Researcher: The target, a winged helix DNA-binding protein from Alphaproteobacteria, has a lone tryptophan, and it sits in the site our nanobody faces.

The target sequence is MSRNANDKIWDVILFIGLHDSSAVPLASSDIFLGTELPKRTVIRIIDKLETLNVVKKTTDTQDRRVTRVQFTPVFTRLFDRHLEECFGQQLELFRGFL

The starting nanobody is QVQLQESGGGLVQAGGSLRLSCAASGRDFFIFNMGWYRQAPGKERELVATIDILGGANYADSVRGRFTIARDNAKNTVYLQMNSLNPEDTAVYYCNADVIDLDLPEGSSYWGQGTQVTVSS

Modeller: That is the target's W10, on a helix beside I9. Every structure and binding verdict here is computed, and none is measured. Numbering runs sequentially along each chain, without antibody conventions. Substituted residues are always the binder's, and the residues they touch are the target's.

Researcher: Round one is L54F+L102F+P105D. In CDR2, L54 rests against W10, F75, L78, F79 and H82. In CDR3, L102 lies against A5, I9, I45 and K48, and P105 grazes K48. Stronger or weaker?

Modeller: Predicted weaker, with no reliable placement on the target. The rings may crowd spaces that suit leucine.

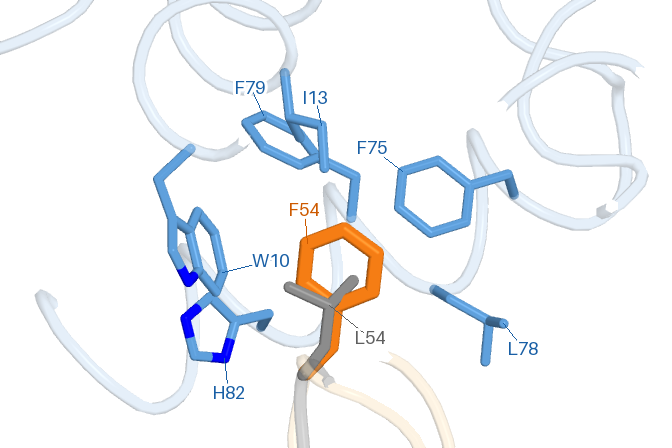
L54F overlaid on the earlier pose near W10, F75 and H82, with the old side chain gray, the new orange and target residues blue. Throughout, dashed lines are the polar contacts of just the one model drawn; the description keeps to bonds found in a majority of the models.

Researcher: In F30P+D98G+L102D, CDR1's F30 covers N6, I9 and W10, D98 skims target L52, and L102 sits by I9 and I45. What happens to the bound state?

Modeller: It is predicted to be destabilised, and its geometry is uncertain. Burying a carboxylate between isoleucines would be costly, as could losing the F30 ring.

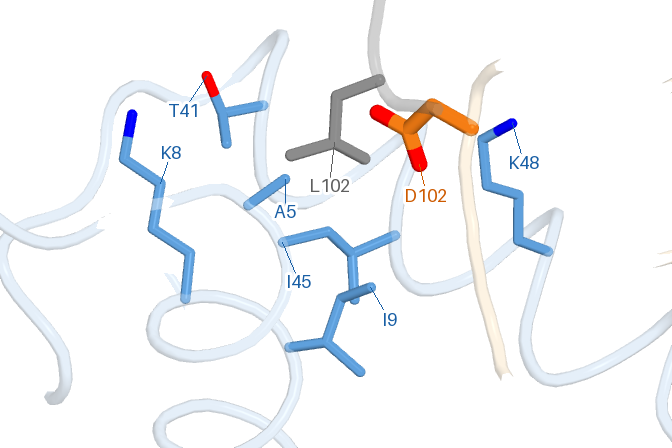
L102D beside the target's I9, I45 and K48.

Researcher: D28S+F30I+L102F changes F30 and L102 again, plus CDR1's D28, which hydrogen-bonds to the backbone of A5. Is the target held more firmly?

Modeller: Less firmly, by prediction, and no dependable complex forms. All these residues meet the same helix, so the cause is hard to assign.

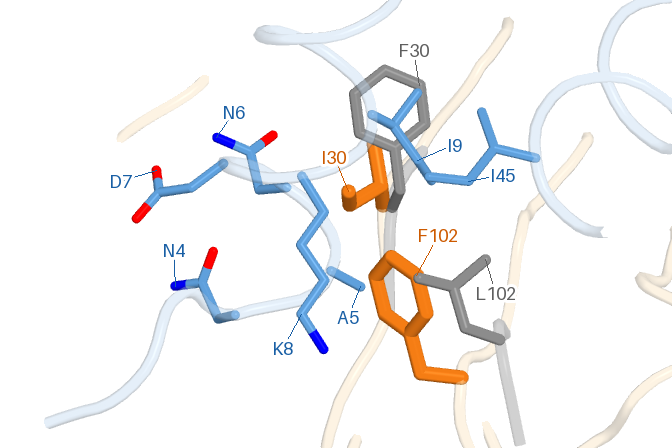
L102F and F30I overlaid on the earlier pose near A5, N6 and I9.

Researcher: Take D52S+L102V+G107S. CDR2's D52 has no lasting contact, L102 reaches from A5 to K48, and G107 brushes K48. Stronger binder, weaker binder or no change?

Modeller: Essentially no predicted change, so the starting sequence remains the working design. V102 keeps I9 and I45, S52 skims L78, and S107 still brushes K48. A smaller hydrophobe seems tolerable at 102 in this combination.

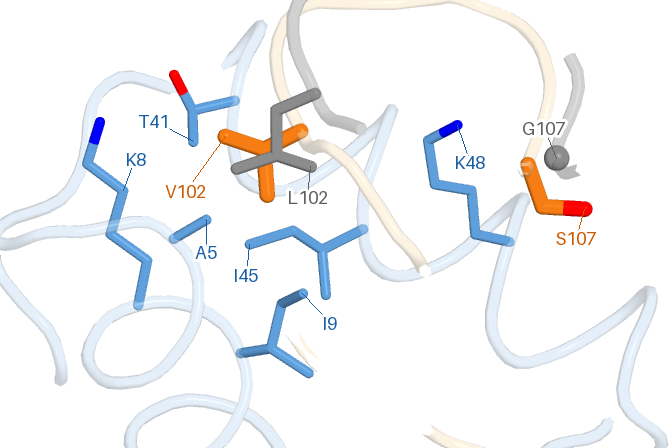
L102V and G107S near the target's I9, I45 and K48.

Researcher: D28Y+F30Y+E106Q alters the contacts with A5, N6, I9 and W10, along with CDR3's E106, which makes a backbone hydrogen bond with K48. Does binding strengthen or weaken?

Modeller: It is expected to weaken, and the docking is unresolved. The tyrosines may be too bulky against that helix.

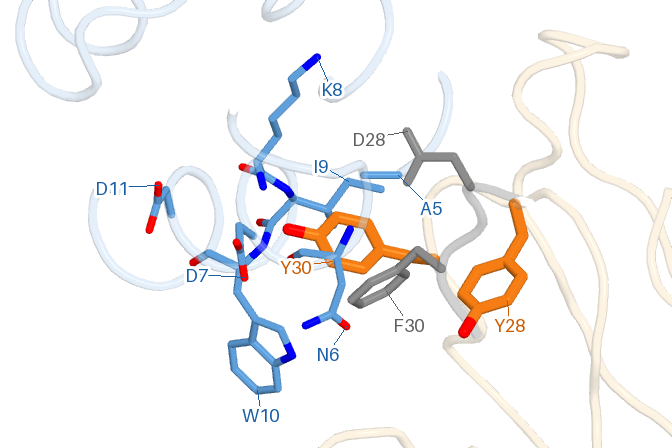
F30Y and D28Y overlaid on the earlier pose near A5, N6 and W10.

Researcher: In F29D+L102R+P105E, CDR1's F29 lightly meets A5 and N6, L102 leans on I9 and I45, and P105 grazes K48. How does the bound state respond?

Modeller: It is modelled as destabilised, with no trustworthy arrangement. Arginine would bring positive charge to a hydrophobic spot flanked by K8, R44 and K48, a plausible mismatch.

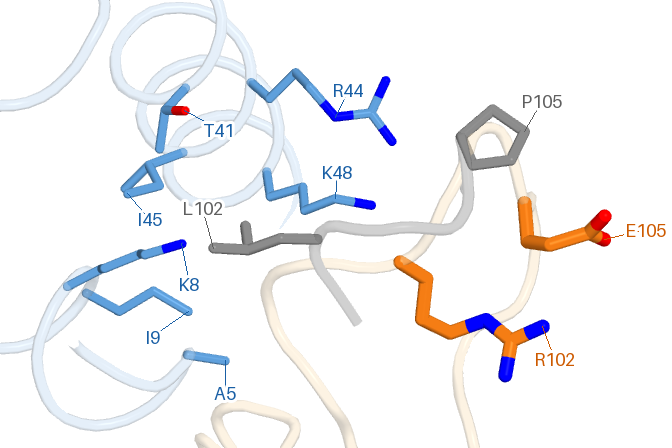
L102R and P105E overlaid on the earlier pose near I45, R44 and K48.

Researcher: For F32P+E106P+G107I, CDR1's F32 contacts target L52, V54 and F75, while E106 and G107 adjoin K48. Is the grip firmer?

Modeller: The predicted grip is looser, and the nanobody finds no clear position. A ring leaves the interface, and the other changes may restrict CDR3's backbone.

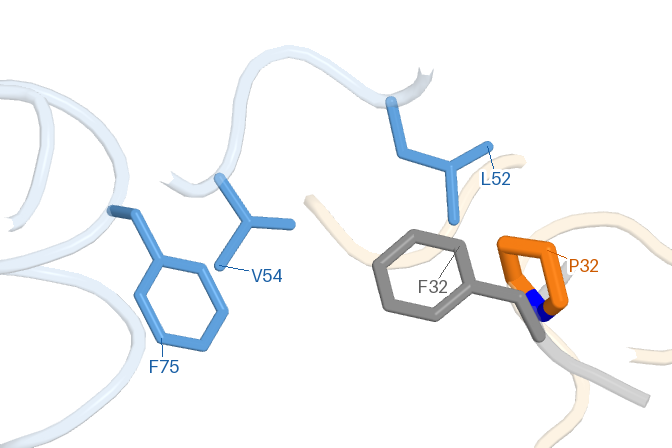
F32P beside the target's L52, V54 and F75.

Researcher: F32V+L54Q+E106Y changes F32 and L54, which both touch F75, and E106 beside K48. Which bin: stronger, weaker or unchanged?

Modeller: Weaker in the prediction, without a credible complex. A smaller residue at 32 and a polar one at 54 probably cover the hydrophobic face less well.

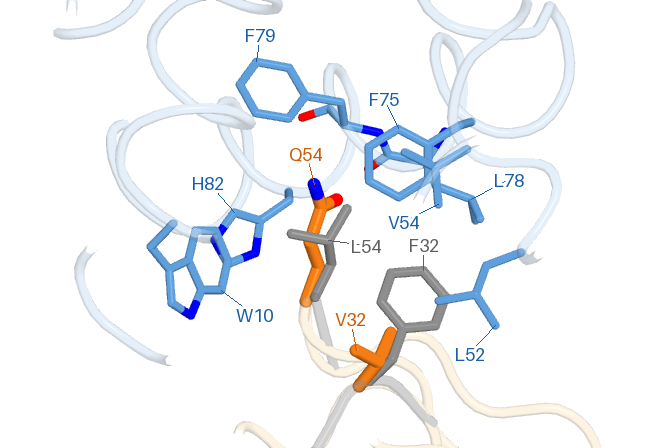
L54Q and F32V overlaid on the earlier pose near W10, V54 and F75.

Researcher: F32V+I53F+L102W involves F32 by F75, CDR2's I53, which touches only W10, and L102 by I45. Would you call it stronger or weaker?

Modeller: Weaker, as computed, and the binding mode is unclear. Tryptophan may be oversized at 102, but the separate effects are unknown.

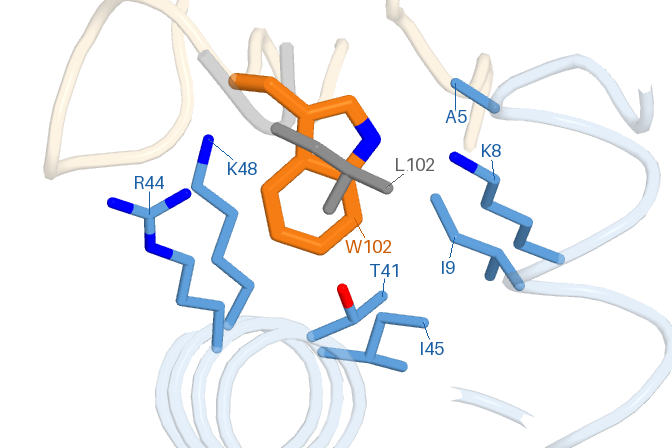
L102W beside the target's I9, I45 and K48.

Researcher: I53M+L102D+E106Q replaces residues touching W10, the I9 and I45 patch, and K48, respectively. What is the impact on the bound state?

Modeller: Predicted destabilisation, with no settled placement. Aspartate at 102 has now fared poorly with different companions, which fits a need for nonpolar contact.

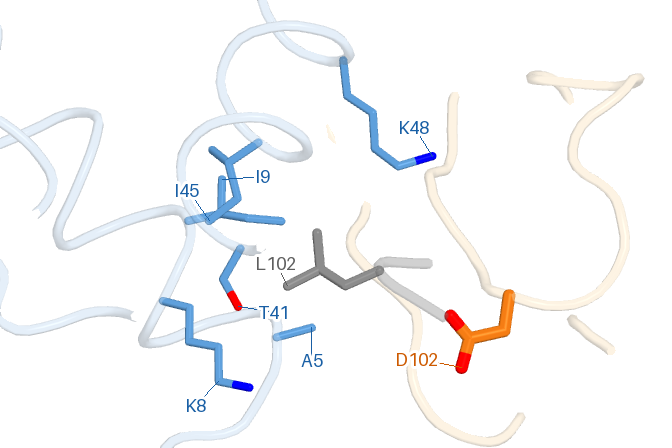
L102D overlaid on the earlier pose near I9, I45 and K48.

Researcher: In F32P+D52F+I53F, F32 lies on target L52, V54 and F75, D52 has no regular partner, and I53 meets W10. Is the target bound more firmly?

Modeller: Far more firmly, the prediction says, and this becomes the working design. F52 covers target V54, F75 and L78, and F53 spans W10, I13 and F75. P32 keeps only target L52, while the binder's I100 loses I9 and L52.

F32P and I53F each appeared in losing combinations, so context matters. My inference is that F52 takes over surface vacated by F32, forming a continuous aromatic layer with F53, though no substitution is isolated.

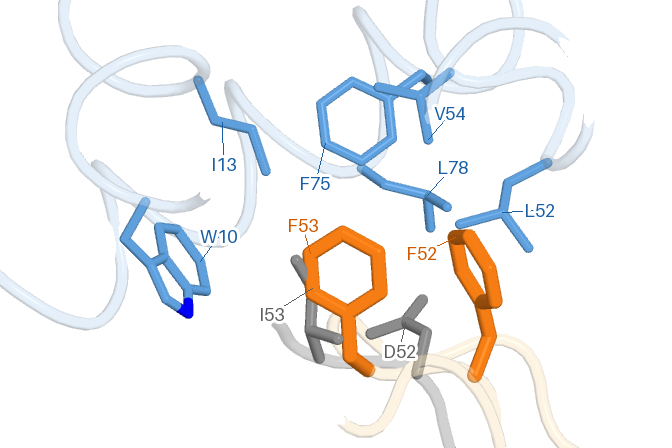
I53F and D52F near the target's W10, I13, F75 and L78.

Researcher: From that design comes F29D+F53N+L104F. F29 skims A5 and N6, F53 covers W10, I13 and F75, and CDR3's L104 has a backbone hydrogen bond with K48. Where would you sort it?

Modeller: As a much weaker predicted binder, lacking a reliable orientation. A small polar asparagine is probably a poor replacement for a ring among hydrophobes.

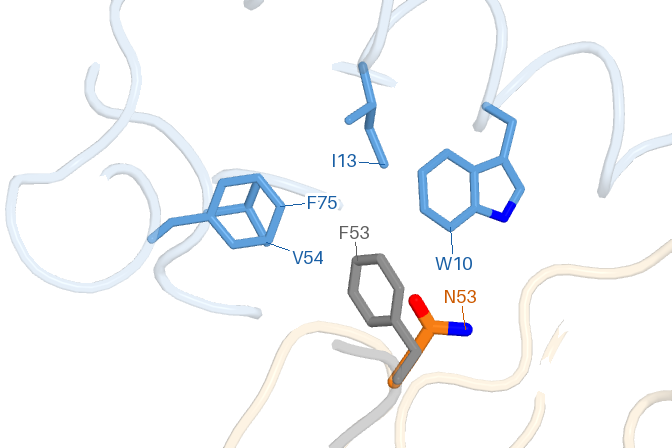
F53N overlaid on the earlier pose near W10, I13 and F75.

Researcher: F53L+L54F+P105D swaps the ring and leucine over W10 and F75, and replaces P105, which now has a backbone hydrogen bond with K48. Stronger or weaker?

Modeller: Predicted to be much weaker. L53 loses I13, which F54 picks up, and the binder's F30 gains W10. However, F52 leaves L78, and D105 only grazes K48. The ring's position may matter more than overall hydrophobicity, or the lost hydrogen bond may be responsible.

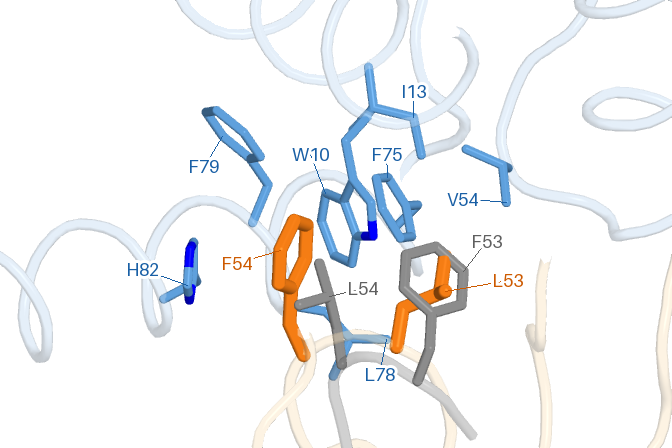
L54F and F53L near the target's W10, I13, F75 and F79.

Researcher: In G56L+A57P+E106D, CDR2's G56 and A57 make no persistent contact, and E106 now just brushes K48. How does the bound state fare?

Modeller: It is predicted to be stabilised, and these substitutions join the working design. L56 reaches L78, P57 stays clear of the target, and D106 still brushes K48, though the binder's L54 loses F79. Leucine plausibly extends the hydrophobic cover, and proline may stiffen the loop.

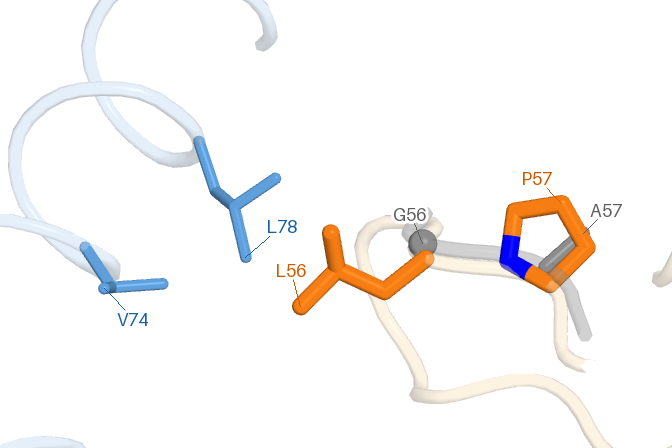
G56L and A57P near the target's V74 and L78.

Researcher: D28L+F53E+L54M changes D28, hydrogen-bonded to A5, and the CDR2 pair lying over W10 and F75. Does it hold the target more firmly?

Modeller: Far less firmly, as modelled, with no convincing complex. Glutamate would put charge into the hydrophobic centre, and leucine at 28 has no side-chain hydrogen bond to offer.

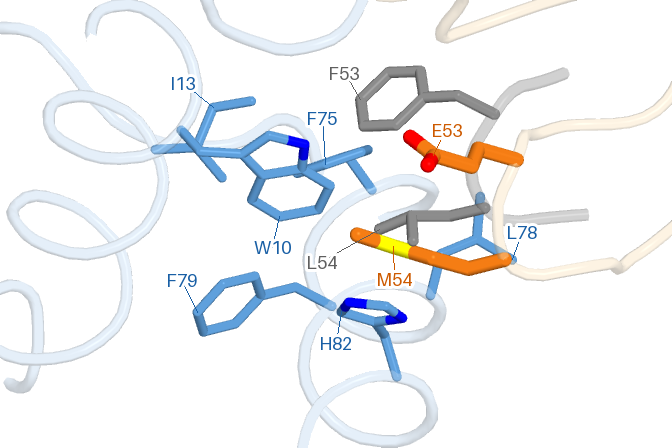
L54M and F53E overlaid on the earlier pose near W10, I13 and F75.

Researcher: With F29Y+L54I+G107R, F29 skims A5 and N6, L54 contacts W10, F75, L78 and H82, and G107 grazes K48. Stronger, weaker or no change?

Modeller: A weaker predicted binder. Y29 remains peripheral, I54 adds F79, and the binder's R107 and I100 both meet target L52, while L102 loses a contact it had gained with K8. These contacts do not readily explain the decline.

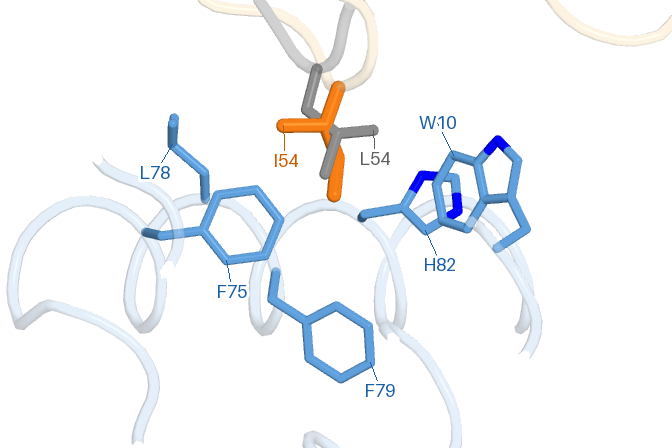
L54I beside the target's W10, F75, L78, F79 and H82.

Researcher: I100W+L102W+L104W lies entirely in CDR3. I100 leans on K48, L102 contacts A5, K8, I9, I45 and K48, and the backbones of L102 and L104 hydrogen-bond with R44 and K48. Is the result stronger or weaker?

Modeller: Much weaker, by prediction. W100 spreads over I9, K48, L49 and L52, and the binder's D28 and F52 gain N4 and L52, respectively. But W102 retains only K8, W104 just skims R44, and those backbone bonds vanish. The bulk probably displaces the loop.

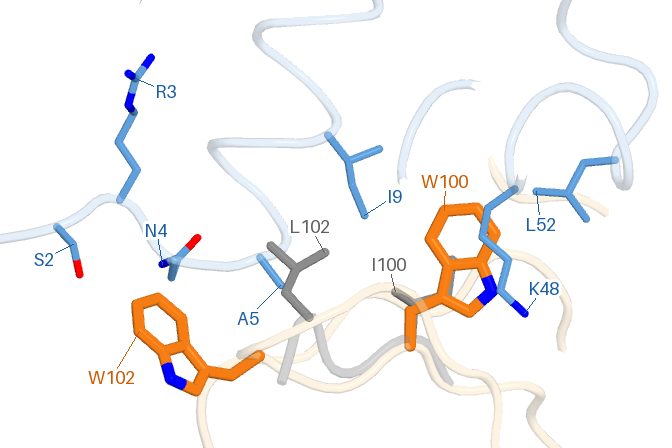
L102W and I100W near A5, I9, K48 and L52, with the old binder overlaid on the new pose.

Researcher: In F29N+D101F+L102I, F29 skims A5 and N6, CDR3's D101 grazes K48, and L102 nestles against I9 and I45. What becomes of the bound state?

Modeller: It is predicted to be strongly destabilised, with no dependable structure. Since valine was tolerated at 102, isoleucine is hard to blame. F29 or D101 may support loop shape, but that is conjecture.

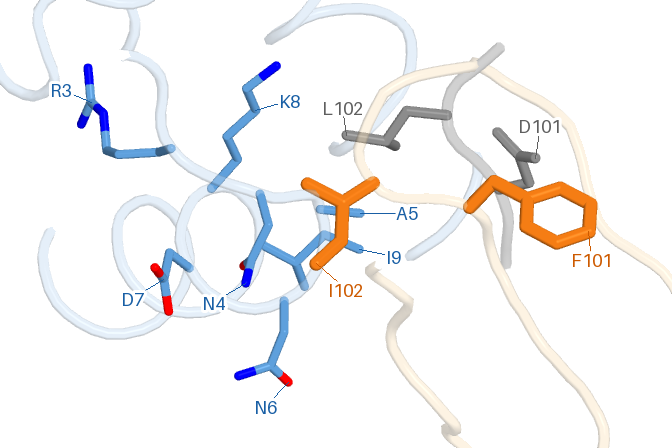
L102I and D101F overlaid on the earlier pose near A5, K8 and I9.

Researcher: Which design comes out best, and what does this target want?

Modeller: The best carries F32P+D52F+I53F+G56L+A57P+E106D. It is predicted to bind far better than the start, with moderate confidence in its interface.

Its sequence is QVQLQESGGGLVQAGGSLRLSCAASGRDFFIPNMGWYRQAPGKERELVATIFFLGLPNYADSVRGRFTIARDNAKNTVYLQMNSLNPEDTAVYYCNADVIDLDLPDGSSYWGQGTQVTVSS

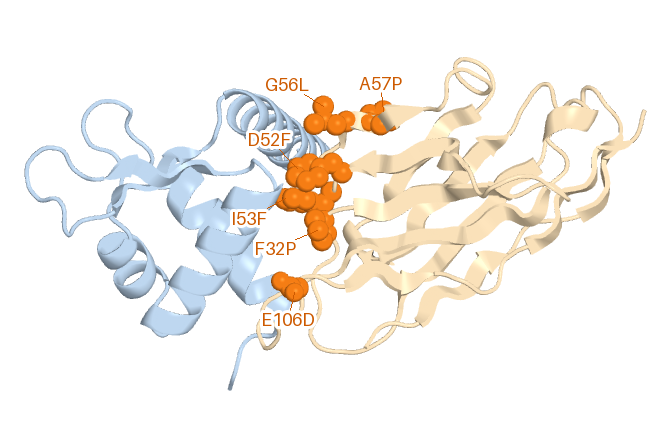
The final complex, with the target pale blue, the binder pale orange and side chains that differ from the start as orange spheres.

Modeller: The predictions favor broad hydrophobic cover from CDR2 over the target's W10, I13, F75 and L78. That means phenylalanines at binder positions 52 and 53, accompanied by proline at 32, and leucines at 54 and 56. In CDR1, they favor keeping D28 for its hydrogen bond to A5 and F30 against N6 and I9. In CDR3, they favor a modest aliphatic residue at 102, such as leucine, against I9 and I45, and a loop shape that preserves the backbone bonds with R44 and K48.

They disfavor polar or charged residues at 53, charge or large rings at 102, and a CDR3 loaded with tryptophans, and no replacement of L54 came out ahead. Because the substitutions came in groups, these preferences are inferences from whole combinations.